# Editing a nanobody against a DUF1273 domain-containing protein

The starting design is a 116-residue nanobody that sets its CDR2 and CDR3 loops against a helix and nearby strands of a DUF1273 domain-containing protein from a Clostridiales bacterium.

Target sequence: MNLCNITPPEQTCCFTGHRRIQPSQVEELNKRLSSIIDTLYKEGVRHFRCGGALGFDSLAALAVIRSKREHSDIRLILILPCIDQTHGWSRADERIYERIRESADEVVYTATEYSRQNMLLRDRALVDGCGICVAYMNSASGGTGYTVRYAVRSGLRVLNLGKSAIPIFTTA

Starting nanobody: EVQLVESGGGLVQAGGSLRLFCAASGFTVSSYAMAWLRQAPGKRREWVALILTDGYKLYADSVKDRFTISRDNAKNTVSLQMNSLKPEDTAIYFCARFSLFLPDLWGQGTQVTVSS

Modelled complex:
């Protein structure tokens, strides 16, 4: 069954954020992610989408995996840009990525090869069909900025955990 | 009947402190994410503070370290302690209940005026 295509938007949350997270912020972000996922779960959200990149994507996916241990009806869906995303990553980062992939309930590849255009296609696929977006955005530029603007234009409820010009708790 | 009623607003000098209260009826505040938002004259409404169901707190950058959101489950209230107030904090302050990170219930608001 393709979970991406049958789930009501109000039950589906995507994550997007920067690839570099200051080590000093990781503990705080993990606490925030756990509390946010718990709140969303209590309100009926069951499907969580992550993009598979380093940084915030990995923290979010790991937080969902932890929550799955307490809530067996949580589903992790990976929306990945290409088959060889981890080319050039450290062995430690590759192991974390593989653990996340193995724990996912569905893995979707939006392209076969990396390109800037394929990354933007992945970003739209991550958002399409979701009702909620949780972001870690400190700058409105770049790929995270693009994804957040797309989510706002698409009517998603957006919560930003970083600094942003995008209003928290509003839709465009 | 569900409702939120804010109180505690008033006039205060810059550098002063004020505590706002939000009394909820018809539902339990600990079952929802609860927030304070504010609207200054001629400005769009902006969020100030959010308290999640497990008690985790989030703040807008402009009020971080000066404002504290709290919840009293026994009184079924949410409060906002505002310290080191600045003239730019002048606004109508609203308590709101959130569902899926969207406000679905508002209070009438309470005016806070910070004079220099």
């Amino acid at each position: 069954m393709n979970l991406c295509n049958i789930t009501p938007p109000e039950q589906t949350c995507c994550f997007t954020g920067h690839r570099r997270i200051q080590p000093s912020q990781v503990e705080e972000l993990n606490k925030r992610l756990s509390s946010i996922i718990d709140t969303l779960y209590k309100e009926g959200v069951r499907h969580f989408r992550c993009g598979g990149a380093l940084g915030f994507d990995s923290l979010a996916a790991l937080a969902v995996i932890r929550s799955k241990r307490e809530h067996s009806d949580i589903r992790l869906i990976l929306i990945l840009p290409c088959i060889d995303q981890t080319h050039g990553w450290s062995r430690a980062d590759e192991r974390i990525y593989e653990r996340i992939r193995e724990s996912a309930d569905e893995v979707v590849y939006t392209a076969t090869e990396y390109s800037r255009q394929n990354m933007l296609l992945r970003d739209r696929a991550l958002v399409d069909g979701c009702g909620i977006c949780v972001a870690y955005m400190n700058s409105a530029s770049g790929g995270t900025g693009y994804t957040v603007r797309y989510a706002v234009r698409s009517g998603l409820r957006v919560l930003n955990l970083g600094k942003s010009a995008i209003p928290i708790f509003t839709t465009a | 009947e569900v409702q939120l009623v804010e109180s505690g607003g008033g006039l205060v000098q810059a550098g002063g402190s004020l505590r706002l209260f939000c009394a909820a009826s018809g539902f339990t505040v600990s079952s929802y994410a609860m927030a304070w938002l504010r609207q200054a004259p001629g400005k769009r409404r902006e969020w100030v503070a959010l308290i999640l169901t497990d008690g985790y707190k989030l703040y807008a950058d402009s009020v971080k370290d000066r404002f504290t959101i709290s919840r009293d489950n026994a009184k079924n209230t949410v409060s906002l302690q505002m310290n080191s107030l600045k003239p730019e904090d002048t606004a109508i302050y609203f308590c709101a209940r959130f569902s899926l990170f969207l406000p679905d219930l508002w209070g009438q608001g309470t005016q806070v005026t910070v004079s220099s």

Numbering is sequential along each chain and follows no antibody scheme. In the binder's CDR2, L52, T53, D54, Y56 and L58 line the target helix between E28 and T39. In CDR3, S99 and L100 meet target E43, while F101 rests against the hydrophobic target residues I36, L40 and L159. Binder W47 and F98 contact F169 in a target loop. All structures and gains or losses in binding are computed, and none has been checked by experiment.

## Round 1: T53->I

With T53->I in CDR2, the nanobody is expected to be a stronger binder, and it becomes the baseline, the best design so far. Threonine hydrogen-bonds to target T39. Isoleucine bonds to T39 through its backbone and also lies against T39, K42 and E43. Covering the carbon-rich parts of these side chains probably outweighs the loss of a hydrogen bond between binder Y56 and target E28.

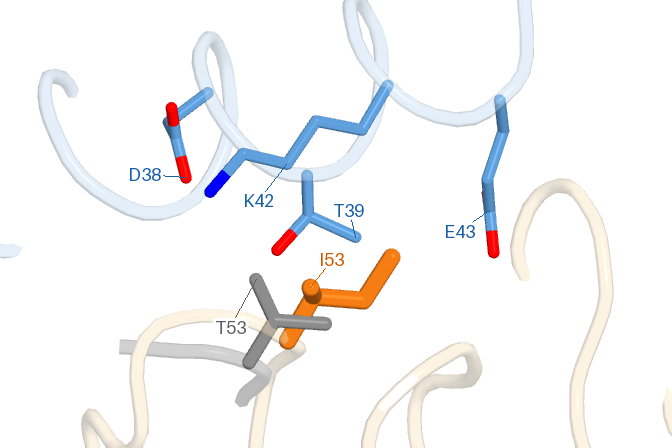
T53->I is shown with the old side chain in gray, the new one in orange, and target D38, T39, K42 and E43 in blue. The close-ups each come from a single predicted structure, whose polar contacts are dashed; the discussion ignores those that don't recur across predictions.

## Round 2: Y59->T

Y59->T in CDR2 leaves the design about as likely to bind, by the model, and is not kept. Tyrosine only grazes target A165 and threonine makes no lasting contact, so there appears to be little to gain or lose.

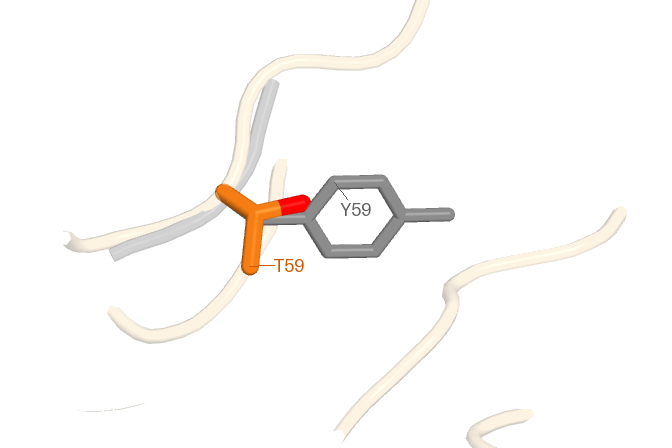
Y59->T is shown with no target residue close enough to draw.

## Round 3: P103->N

The CDR3 edit P103->N makes binding much less likely, by the model, and the baseline stands. Proline rests against target F169, whereas the asparagine variant cannot be placed reliably on the target. The proline ring may supply both a nonpolar contact and a restraint on loop shape.

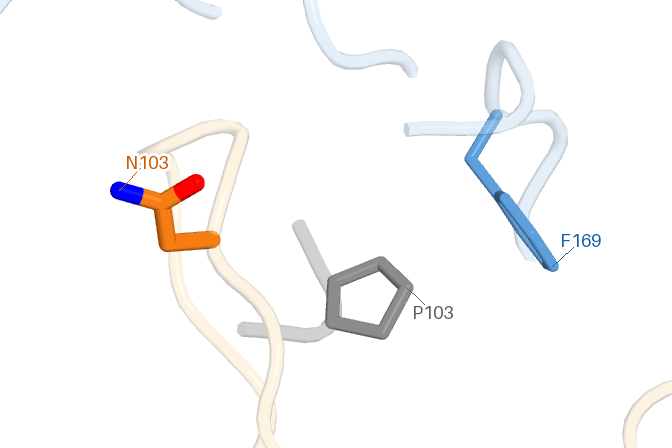
P103->N is laid onto the earlier design's pose, beside target F169.

## Round 4: S99->H

A stronger binder is expected from S99->H in CDR3, and the edit joins the baseline. Going into this round, serine only brushes target E43 and R157. Histidine settles against E43, suggesting that its larger, polar ring reaches surface that serine leaves uncovered.

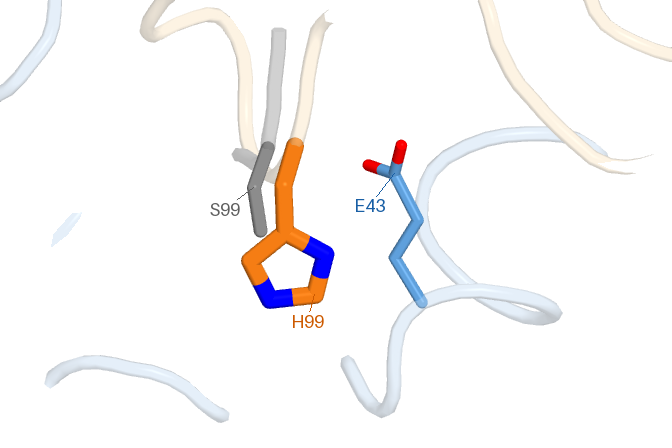
S99->H is shown beside target E43.

## Round 5: L52->F

L52->F in CDR2 is expected to give a much weaker binder and is dropped. Both side chains contact target S35 and I36, but binder F101 now loses target I36 and meets V134 and R157. The bulkier ring may disturb how the loops sit together, although the contacts alone do not explain so large a decline.

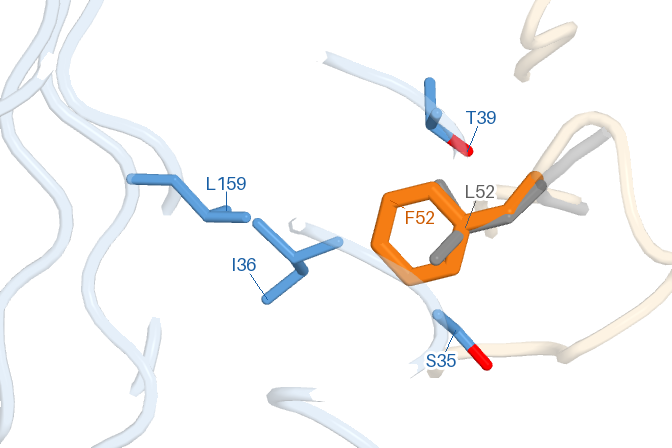
L52->F is shown with target S35, I36, T39 and L159.

## Round 6: L100->Y

By the model, L100->Y in CDR3 leaves the nanobody far less likely to bind, so leucine stays. Leucine lies against target E43, I132 and R157, with a backbone hydrogen bond to E43. Tyrosine keeps all of these, reaches V45, and adds hydrogen bonds involving E43 and R157. These gains do not account for the result; one possibility is that fitting a large ring and its hydroxyl here costs more than it returns.

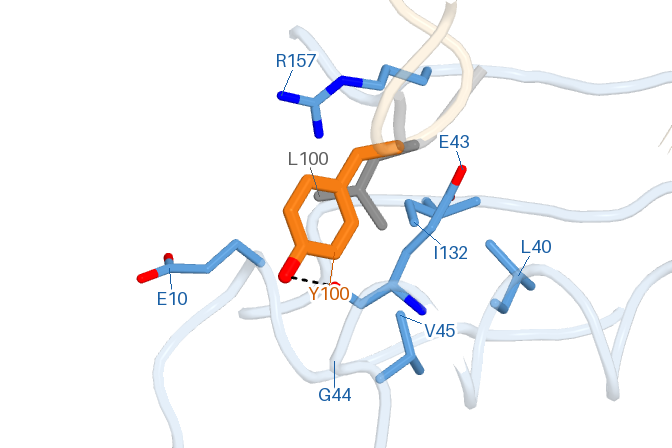
L100->Y is shown among target residues including E43, V45, I132 and R157.

## Round 7: L100->N

At the same position, L100->N is expected to yield a weaker binder and is set aside. Asparagine retains the backbone bond to target E43 and the contact with I132, but no longer fits against E43 and R157. Together with round 6, this suggests that the site suits a medium-sized aliphatic side chain.

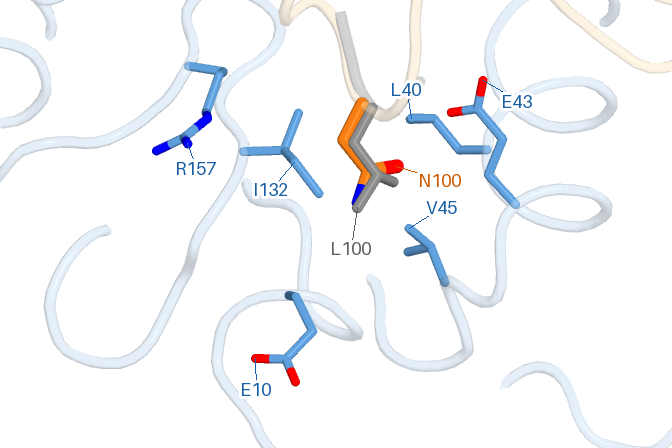
L100->N is shown with target E10, L40, E43, V45, I132 and R157.

## Round 8: L58->P

The design carrying L58->P in CDR2 is much less likely to bind, by the model, and is discarded. Leucine leans on target R32, while the proline variant has no dependable predicted placement. Proline restricts the backbone and removes an amide hydrogen, so it may distort this segment as well as give up the leucine contact.

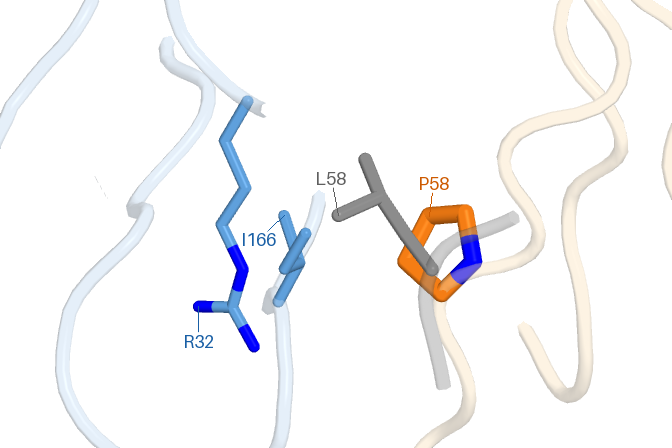
L58->P is shown with target R32 and I166.

## Round 9: Y56->E

A far weaker binder is expected after Y56->E in CDR2, leaving the baseline unchanged. Tyrosine lies across target K31, R32 and S35; with glutamate, the arrangement of the complex is uncertain. A negative charge might seem suited to K31 and R32, but it apparently cannot replace the ring's broad surface, and nearby target E28 may repel it.

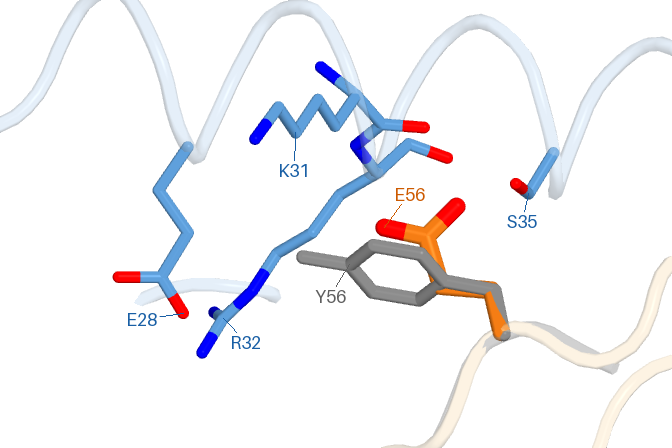
Y56->E is laid onto the earlier design's pose, with target E28, K31, R32 and S35.

## Round 10: H99->G

H99->G in CDR3 sharply lowers the modelled likelihood of binding, and histidine is retained. The edit removes the side chain that meets target E43, and no trustworthy pose emerges. Glycine may also loosen the loop just ahead of binder L100 and F101.

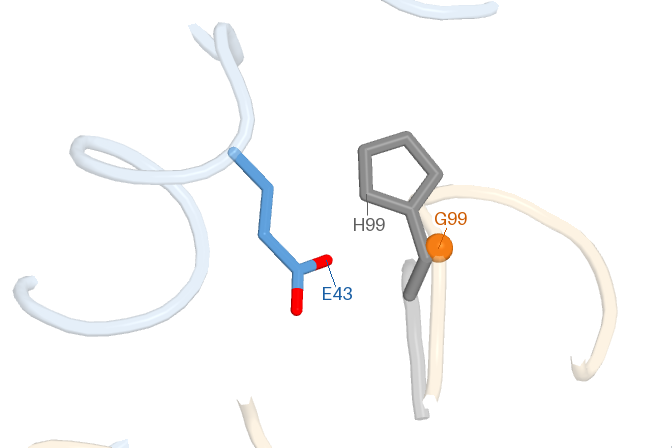
H99->G is shown beside target E43.

## Round 11: F98->V

F98->V in CDR3 is expected to produce a stronger binder and is carried forward with I53 and H99. Phenylalanine contacts target F169, whereas valine only skims E43. Elsewhere, binder L52 gains target T39 and binder F101 loses target I36. Valine's own contacts do not explain the gain, but a smaller residue may let the surrounding loops settle more comfortably.

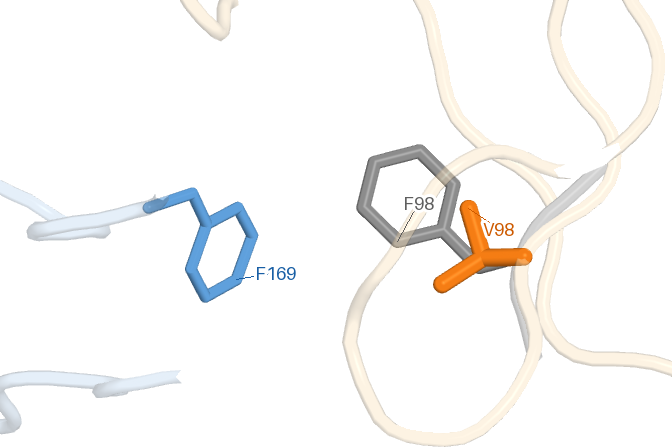
F98->V is shown beside target F169.

## Round 12: Y59->L

With Y59->L in CDR2, expected binding is essentially unchanged, and the baseline keeps tyrosine. Neither residue holds a steady contact with the target. Binder K64 is no longer close to the like-charged target R32, but this brings no evident benefit.

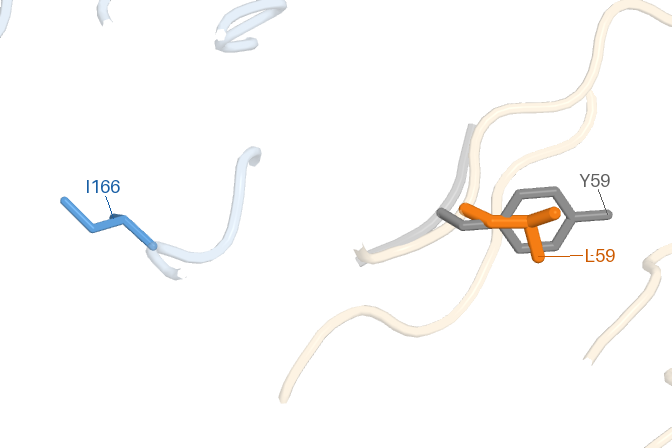
Y59->L is shown with target I166.

## Round 13: V98->W

The model makes the CDR3 variant V98->W far less likely to bind, so valine remains. Valine's light contact with target E43 gives way to similarly glancing contacts with E43, P167 and F169, and binder F101 picks up target R157. Valine fares better than both aromatic residues here, which suggests that bulk interferes with the seating of CDR3.

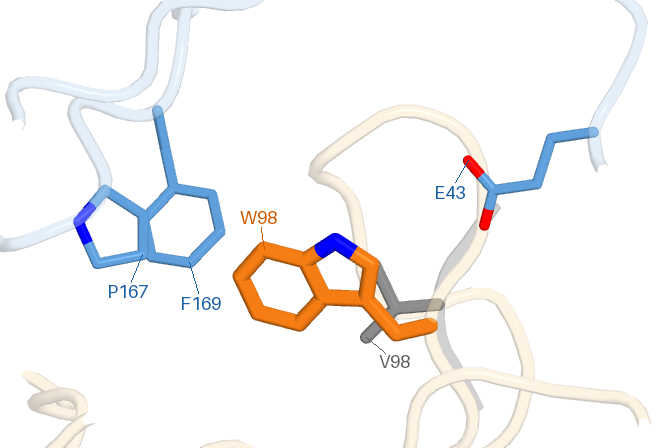
V98->W is shown with target E43, P167 and F169.

## Round 14: I53->N

I53->N in CDR2 gives what is expected to be a weaker binder, and it is not adopted. Isoleucine fits against target T39 and K42 and has a backbone hydrogen bond to T39. Asparagine loses that bond and only brushes T39, K42 and E43, while binder L52 also loses T39. The polar amide seems a poorer cover for this part of the helix.

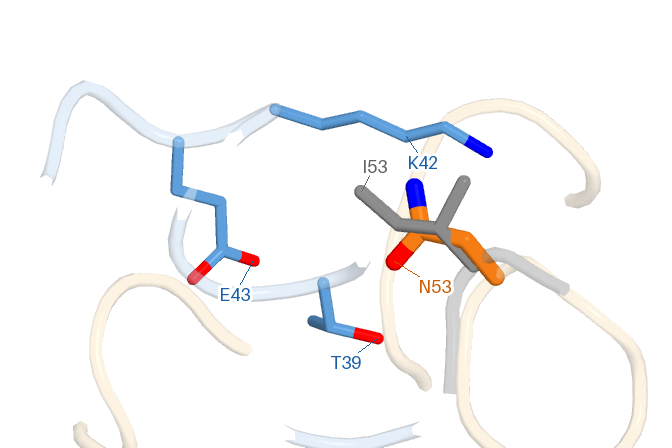
I53->N is shown with target T39, K42 and E43.

## Round 15: F101->Y

After F101->Y in CDR3, binding is much less likely, by the model, and the baseline holds. Phenylalanine nestles among target L40, I132, V134, L159 and F169, while the tyrosine variant cannot be positioned with confidence. Its added hydroxyl would probably be crowded in this hydrophobic pocket and lack a hydrogen-bonding partner.

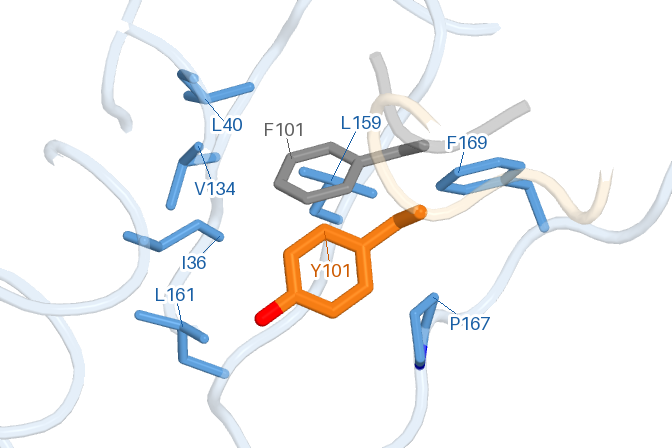
F101->Y is shown among target residues including I36, L40, V134, L159 and F169.

## Round 16: I53->T

I53->T, which restores the starting CDR2 residue, is expected to weaken the binder, so isoleucine stays. Threonine hydrogen-bonds to target T39 but gives up the close fit against T39 and K42, and binder L52 loses its contact with T39. This agrees with round 1 and suggests that nonpolar coverage still matters after the CDR3 edits.

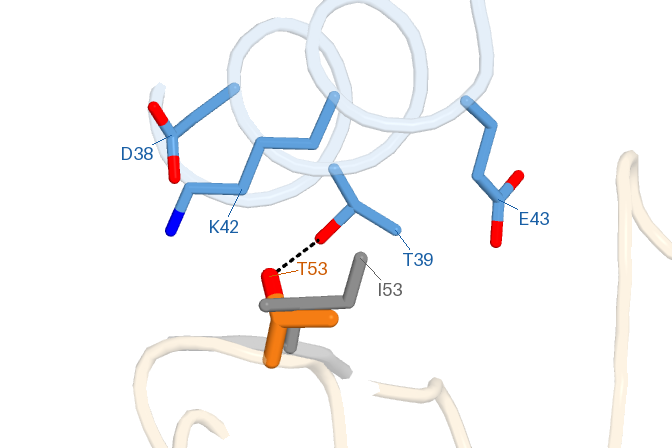
I53->T is shown with target D38, T39, K42 and E43.

## The final design

The best design combines T53->I, S99->H and F98->V. It is expected to be a much stronger binder than the starting nanobody, and its interface is predicted with confidence.

Final sequence: EVQLVESGGGLVQAGGSLRLFCAASGFTVSSYAMAWLRQAPGKRREWVALILIDGYKLYADSVKDRFTISRDNAKNTVSLQMNSLKPEDTAIYFCARVHLFLPDLWGQGTQVTVSS

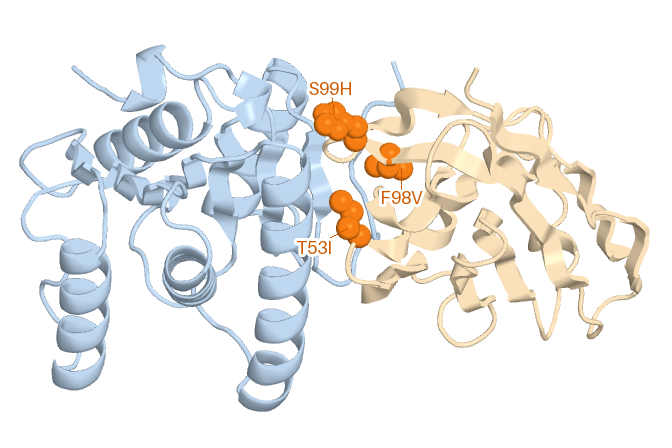
The whole final complex is shown with the target in pale blue, the binder in pale orange, and the side chains that differ from the start as orange spheres.

## What this target wants from a binder

In CDR3, the predictions favor phenylalanine at binder position 101, filling the pocket of target L40, I132, V134, L159 and F169, and leucine at 100 against target E43, I132 and R157. Around these, they favor a compact valine at 98, histidine at 99 to reach target E43, and proline at 103.

In CDR2, they favor side chains that cover the target helix: leucine at 52 and 58, tyrosine at 56, and isoleucine over threonine or asparagine at 53. Position 59 tolerates both replacements tried.

The changes to avoid, by the model, are aromatic bulk at 52, 98 or 100, added polarity at 53, 100 or 101, glutamate at 56, and edits likely to alter the backbone, namely proline at 58, glycine at 99 and asparagine at 103. Predicted binding appears to depend more on matching side-chain size and nonpolar surface to each site than on adding hydrogen bonds.